A binder for this site has to cover nonpolar side chains on a set of β-strands while accommodating the acidic residues, lysines and loop backbone around them. Burying the first kind of surface is favorable, but burying polar groups without a partner is costly. The target is a bacterial protein containing a Phage-Barnase-EndoU-ColicinE5/D-RelE like nuclease 4 domain, and the binder is a helical minibinder of 64 residues. All structures and binding effects here are computed, and none has been measured.

Target sequence: MHTIYDCVTSFCPLLDTEYHLVLGRKGTAVELTIRFGKKDCFHLMGLQYLTDMPNLSRDRGKIFDEIREKKITQRQVEASDHYHKIAERVDLFPYLEDLFDSNDTIFKYNEKINAFSMIQADYLMKNRIQNKNVFLFLAKDKKAEYYFCRSFFPEEKRDYTKNQASWTLLFKKKIRLSTGEETILFDRLSKK

Starting binder: SRRRRFRRKVDSAKILLRTARKNGIPLESILRLLEEIGADAVAQAVRESPELRRFYDAGMRAMQ

Backbone model:
């Protein structure tokens, strides 16, 4: 079982990472640029569900640092009556980079189709990790340049992809921002 | 409308051409893809533009 320390440790390389995707559907192409921030990690672990822990009602970037520095610990969060709500999400979280490095099924997300959910996002990715289907939601503010991860969780009873428009992956590149190193993860554009 | 559909094809072609140039992908591969996705008129316009082909080729050498 992974810990919240494992989560923030696994997320550190992603802070230095950008993904660039090109998607296609019905004669249209779009591009997505994805980046990661310290406060995204808080929400992706599900720490907002630990409503009985007032020390988590602070700046989420600082909470990331305090977990990394072992000032906020796994034992402390497991004392929450609500930890069971996030335990599986925390356990799967350290595979997030592997999810982004693999080729997913990608959908243009329309939240109005899924009346059972309050999630507002622009894209939905579905992948398998440890023999589980997982959903990852991407969103972008209108004026922002980059997409961010809004939500991440394993599939339970709801198929969030039902009736959503799937888009074909045409190109995917991973960039290490500090070095400029690029890795092409998928390339349908070059066809040999 | 037909005008809106054509504009989406032009915008899509711009994304694909810029991506290909940045990443060293041969121009002919993108032209075939444009035809595959139904943007034949855009692909032909690119083929008929010596300036764009020269610009693309110069960018390819810089990426090599």
């Amino acid at each position: 079982m992974h810990t919240i320390y494992d989560c923030v440790t696994s997320f550190c390389p992603l802070l230095d990472t950008e993904y660039h995707l090109v998607l296609g559907r019905k004669g249209t192409a779009v591009e997505l640029t994805i980046r990661f921030g310290k406060k995204d990690c808080f929400h992706l672990m599900g720490l907002q569900y630990l409503t009985d822990m007032p020390n988590l009602s602070r700046d989420r970037g600082k909470i990331f640092d305090e977990i990394r520095e072992k000032k906020i610990t796994q034992r402390q969060v497991e004392a929450s009556d609500h930890y069971h709500k996030i335990a599986e999400r925390v356990d799967l979280f350290p595979y997030l980079e592997d999810l982004f490095d693999s080729n997913d099924t990608i959908f243009k997300y329309n939240e109005k189709i899924n009346a059972f959910s309050m999630i507002q996002a622009d894209y939905l990715m579905k992948n398998r990790i440890q023999n589980k289907n997982v959903f990852l939601f991407l969103a972008k503010d209108k004026k922002a340049e980059y997409y961010f991860c809004r939500s991440f969780f394993p599939e339970e009873k709801r198929d969030y992809t039902k009736n959503q428009a799937s888009w074909t992956l045409l190109f995917k590149k991973k960039i290490r921002l500090s070095t400029g190193e690029e890795t092409i993860l998928f390339d349908r554009l070059s066809k040999k | 409308s037909r005008r809106r559909r054509f504009r989406r094809k032009v915008d899509s072609a711009k994304i694909l051409l810029r991506t290909a140039r940045k990443n060293g992908i041969p121009l002919e591969s993108i032209l075939r893809l444009l035809e595959e996705i139904g943007a034949d008129a855009v692909a032909q316009a690119v083929r008929e533009s010596p300036e764009l082909r020269r610009f693309y080729d110069a960018g390819m050498r810089a990426m090599q």

The binder meets the target through helix 1, helix 2 and the loop between them. Each round alters the current lead, initially this starting design.

## Round 1: position 30

The first change is I to T at position 30, in helix 2, where the isoleucine rests against target L189. The variant scores about level with the start, which remains the lead. T30 only grazes L189, but binder L33 now packs against target L170 and L189, which may compensate.

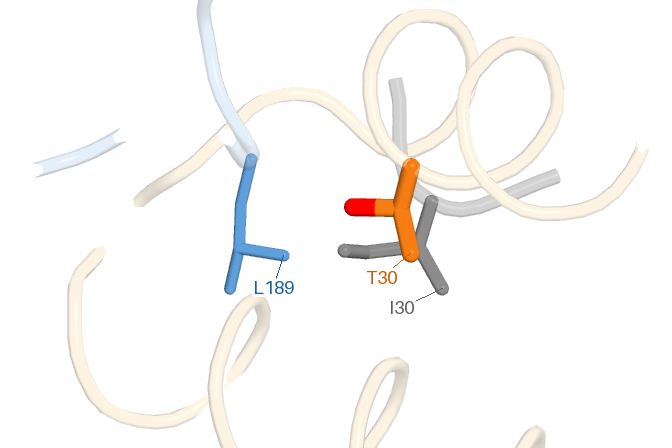
I to T at position 30 near target L189, with the old side chain gray, the new one orange and target residues blue. Each close-up shows one of several predicted models, with close polar atoms joined by dashes; the discussion ignores those that don't recur across predictions.

## Round 2: positions 37 and 62

This round pairs I to E at position 37, which lies against target G27, with A to R at position 62, in helix 4 and without steady target contact. The pair is predicted to bind much more tightly and becomes the lead. E37 only brushes target G27 and T28, R62 finds no steady partner, and binder I15 gains target V22. These contacts hardly explain so large a gain, and neither change can be credited alone.

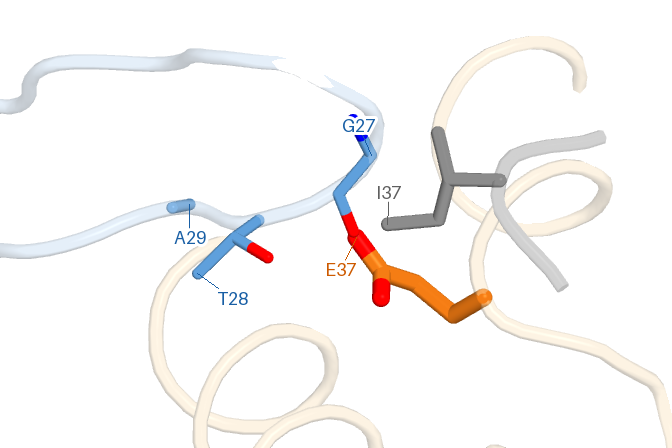
I to E at position 37 near target G27, T28 and A29, with the old binder laid onto the new pose.

## Round 3: positions 35 and 46

Next come E to R at position 35 (helix 2) and V to L at position 46 (helix 3), neither in steady contact with the target. Together they are predicted to stabilize the complex, and both carry forward. The new side chains also stay off the target, but binder S29 gains a hydrogen bond to the backbone of target S190. The effect may be indirect, through the seating of helix 2.

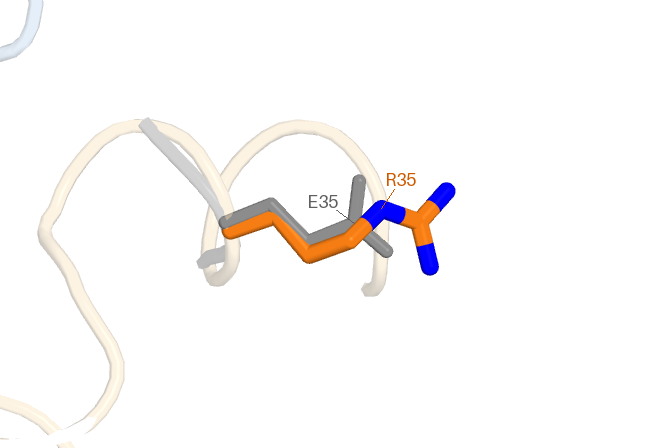
E to R at position 35, with no target residue close enough to draw.

## Round 4: position 16

The change is L to M at position 16, in helix 1, where leucine sits against target A29. By the model, the variant is far less likely to bind, and it is dropped. M16 still meets A29, so the contacts do not explain the loss. Leucine's branched, less flexible shape may simply fit better.

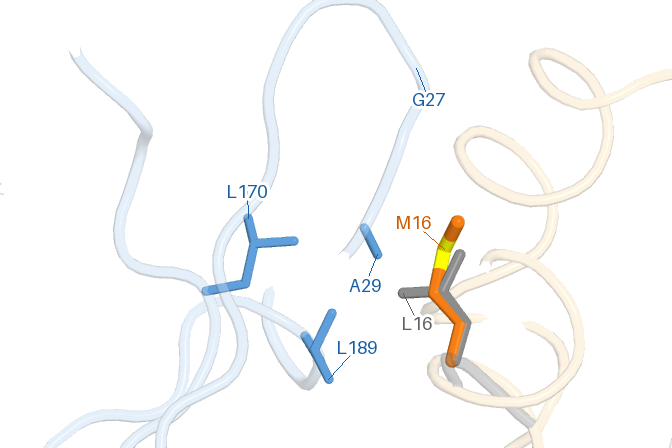
L to M at position 16 among target G27, A29, L170 and L189.

## Round 5: positions 12 and 18

The changes are S to F at position 12 and R to I at position 18. The serine packs against target T28 and A29 and hydrogen-bonds to the A29 backbone, while the arginine forms a salt bridge with target E31. The pair scores far below the current lead, and the model cannot place it reliably. Neither new side chain can make those polar interactions, and phenylalanine may be too bulky so close to the strand.

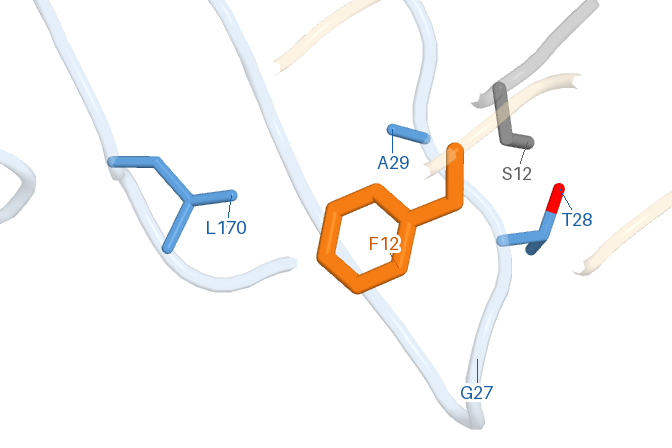
S to F at position 12 near target G27, T28, A29 and L170.

## Round 6: positions 33 and 37

Here L to I at position 33 accompanies E to K at position 37. The leucine grazes target L189, and the glutamate lightly touches target G27, T28 and A29. This is expected to hurt greatly, so the lead stands. The binder shifts: I33 packs against target E31, K37 forms a salt bridge with it, and binder I15 loses target A29. The new ion pair apparently cannot repay the displacement.

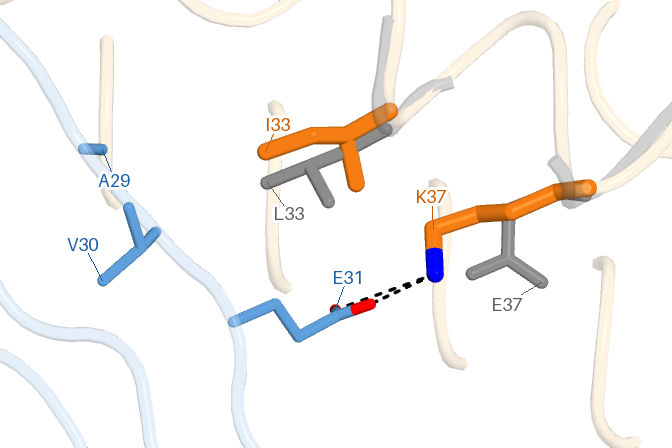
E to K at position 37 and L to I at position 33 near target A29, V30 and E31, with the old binder laid onto the new pose.

## Round 7: positions 16 and 37

This round tries L to W at position 16, against target A29, and E to L at position 37, at the edge of target G27 to A29. The variant is predicted to bind much more weakly and is set aside. W16 reaches target V22, G24, A29, L170 and L189, and L37 rests on G27. However, binder I15 loses target V22 and binder S29 loses target S190. The large ring may wedge the surfaces apart, though its effect is not isolated.

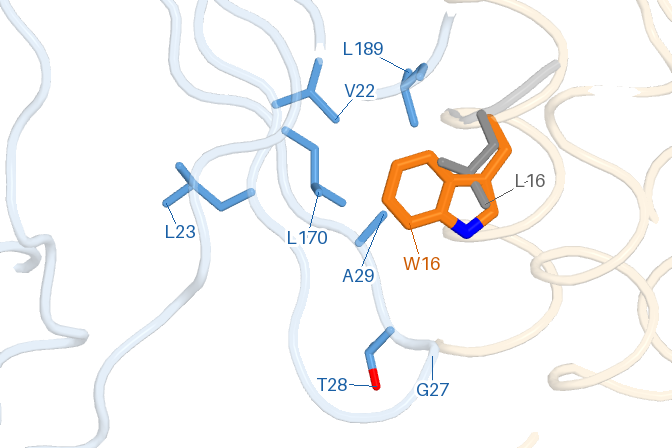
L to W at position 16 among target V22, L23, G27, T28, A29, L170 and L189.

## Round 8: positions 8 and 28

Two charges are reversed: R to E at position 8, which has no steady target contact, and E to R at position 28, which brushes target K192. Predicted binding is essentially unchanged, as is the lead. E8 finds no partner and R28 still only brushes K192, suggesting that both are too peripheral for charge to matter much.

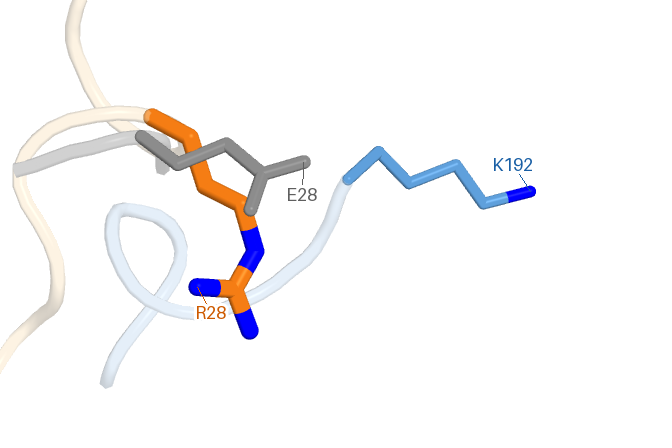
E to R at position 28 beside target K192.

## Round 9: positions 25 and 36

I to V at position 25 shortens a loop residue lying on target F171 and L189, and E to G at position 36 removes a side chain that grazes target G27. The variant scores about the same and is not adopted. V25 keeps only L189, G36 has no steady contact, and binder S29 loses target S190. New packing of binder L16 on target L189 and binder N23 on target K173 may offset the losses.

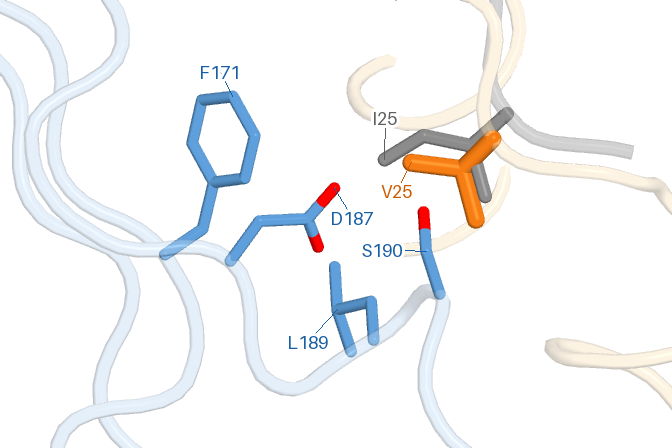
I to V at position 25 near target F171, D187, L189 and S190.

## Round 10: positions 15 and 19

The changes are I to V at position 15, which spans target V22, A29, V30 and E31, and T to I at position 19, which meets target V22, F171 and L189. They are predicted to destabilize the complex severely and are discarded. V15 retains only E31, and I19 loses L189. Shrinking one side chain while enlarging its neighbor a turn away probably spoils the fit of helix 1.

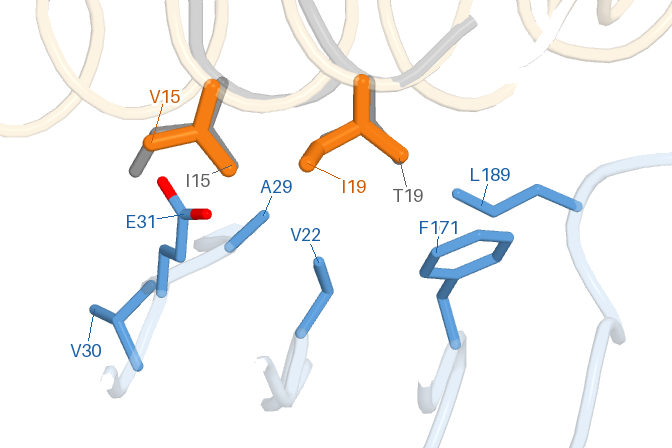
I to V at position 15 and T to I at position 19 near target V22, A29, V30, E31, F171 and L189.

## Round 11: positions 12 and 19

S to A at position 12 removes the hydroxyl from the residue bonded to target A29, and T to V at position 19 swaps a hydroxyl for a methyl beside target V22, F171 and L189. The pair scores below the current lead, which stays. Both residues keep their packing partners, but the hydrogen bond to A29 is gone and binder I15 loses target V22 and A29. The missing bond is a plausible cause, although V19 may contribute.

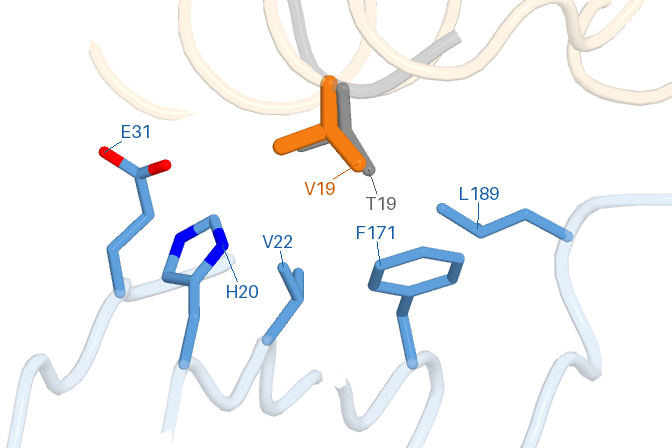
T to V at position 19 near target H20, V22, E31, F171 and L189.

## Round 12: positions 15 and 25

This round makes I to N at position 15, over target V22 and A29 to E31, and I to K at position 25, over target F171 and L189. The model finds binding far less likely, and the lead holds. No dependable pose emerges, probably because polar groups are costly to bury against these largely nonpolar patches.

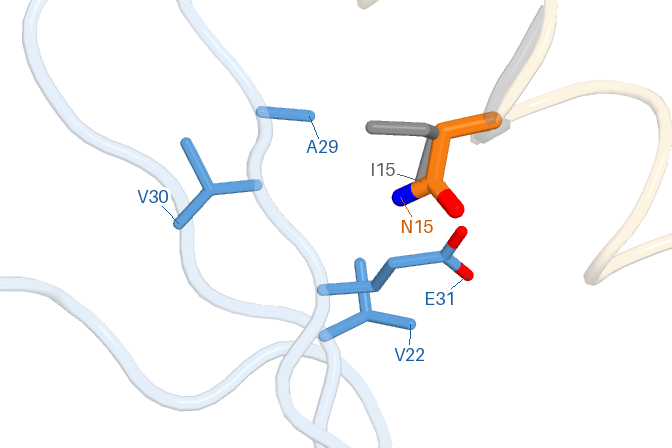
I to N at position 15 near target V22, A29, V30 and E31, with the variant laid onto the earlier design's pose.

## Round 13: position 36

The change is E to L at position 36, in light contact with target G27. It is expected neither to help nor to hurt, and is not kept. L36 does pack against G27, but a glycine in a loop probably offers little surface to bury.

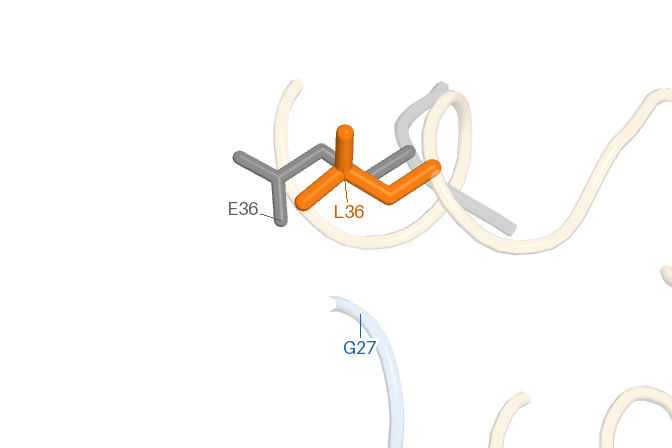
E to L at position 36 beside target G27.

## Round 14: position 37

E to I at position 37 restores the starting residue in place of a glutamate that skims target G27, T28 and A29. The variant is predicted to bind more tightly and becomes the lead. I37 only grazes G27, so the benefit may come from removing a charge near the interface or from packing within the binder. This also suggests that R62, rather than E37, drove the gain in round 2, though the background has since changed.

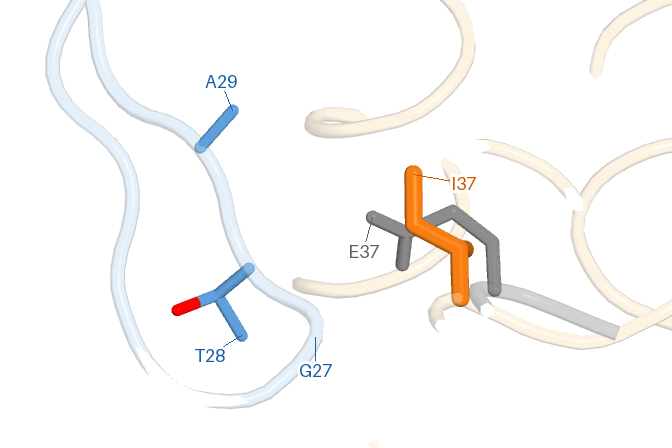
E to I at position 37 near target G27, T28 and A29.

## Round 15: positions 12 and 32

S to Q at position 12 lengthens the residue bonded to the target A29 backbone, and R to P at position 32 replaces one that brushes target K192. The pair is expected to hurt badly and is dropped. The model settles on no trustworthy pose. Glutamine may be too long for the serine's place, and proline may disrupt helix 2.

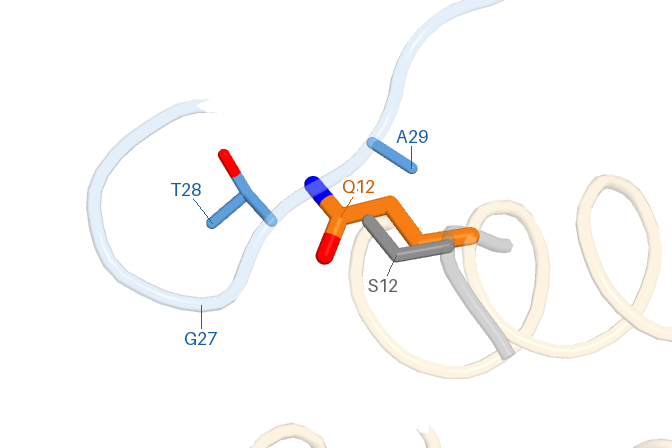
S to Q at position 12 near target G27, T28 and A29.

## Round 16: positions 23 and 33

The changes are N to T at position 23, which packs against target F171 and hydrogen-bonds to target K173, and L to I at position 33, which grazes target L170 and L189. Much weaker binding is predicted, so the lead is unchanged. T23 keeps F171 but loses the hydrogen bond, while I33 only brushes L189. The lost bond may matter, but I33 also featured in round 6, and its β-branch may suit helix 2 poorly.

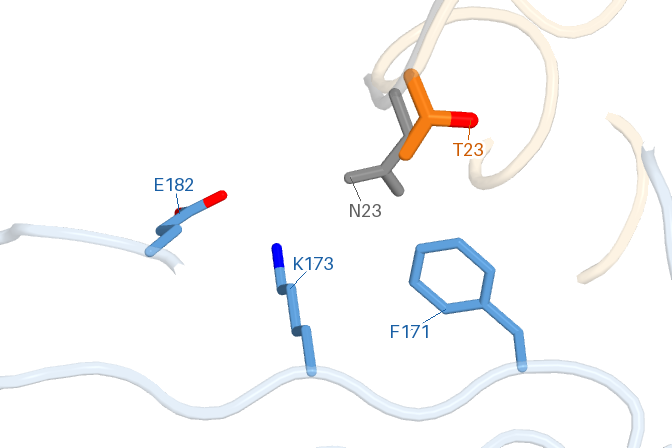
N to T at position 23 near target F171, K173 and E182.

## Round 17: positions 18 and 33

R to M at position 18 replaces the salt-bridge partner of target E31, and L to F at position 33 enlarges the residue skimming target L170 and L189. The variant scores level with the current lead and does not replace it. M18 has no steady contact, while F33 packs against both leucines and binder E36 against target G27. Either the salt bridge is worth little or the added packing makes up for it.

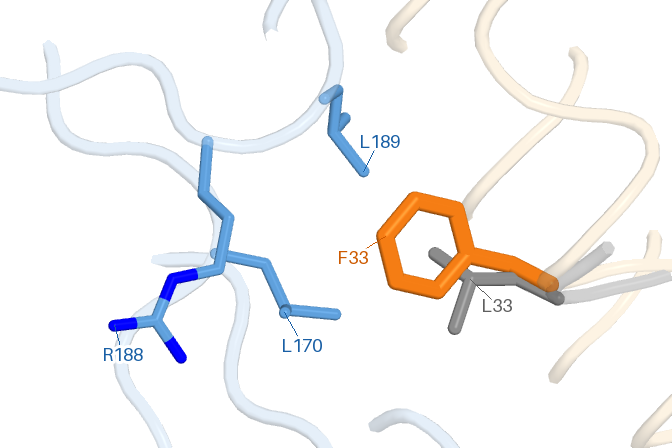
L to F at position 33 near target L170, R188 and L189.

## What this target wants

The best design is the lead from round 14, which scores far above the start and has a confidently predicted interface.

Final binder: SRRRRFRRKVDSAKILLRTARKNGIPLESILRLLREIGADAVAQALRESPELRRFYDAGMRRMQ

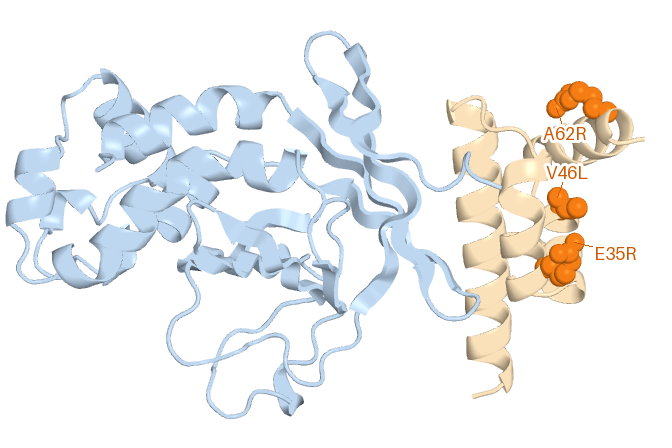
The whole final complex, with the target pale blue, the binder pale orange and side chains that differ from the start as orange spheres.

Only R35, L46 and R62 differ from the start. None steadily touches the target, so their predicted benefit is presumably indirect, through the binder's fold or overall charge.

The predictions favor keeping helix 1 closely fitted to the strands. That means a small hydrogen-bond donor, S12, at the backbone of target A29, with nonpolar I15 across target V22 and A29 to E31, and L16 against A29. Compact T19 and nonpolar I25 cover target F171 and L189, while N23 bonds to target K173. Most of these preferences come from paired changes, so only that for L16 is isolated.

In helix 2, the predictions favor isoleucine over glutamate at position 37, and the final model has S29 bonded to the backbone of target S190 and I30 on target L189. Binder positions 8, 28, 30 and 36 appear tolerant, as does a shorter valine at 25, and the salt bridge from binder R18 to target E31 may be replaceable. The predictions argue against longer side chains at binder positions 12 and 16, polar ones at 15 and 25, and isoleucine at 33, and they do not reward new contacts that displace the existing fit.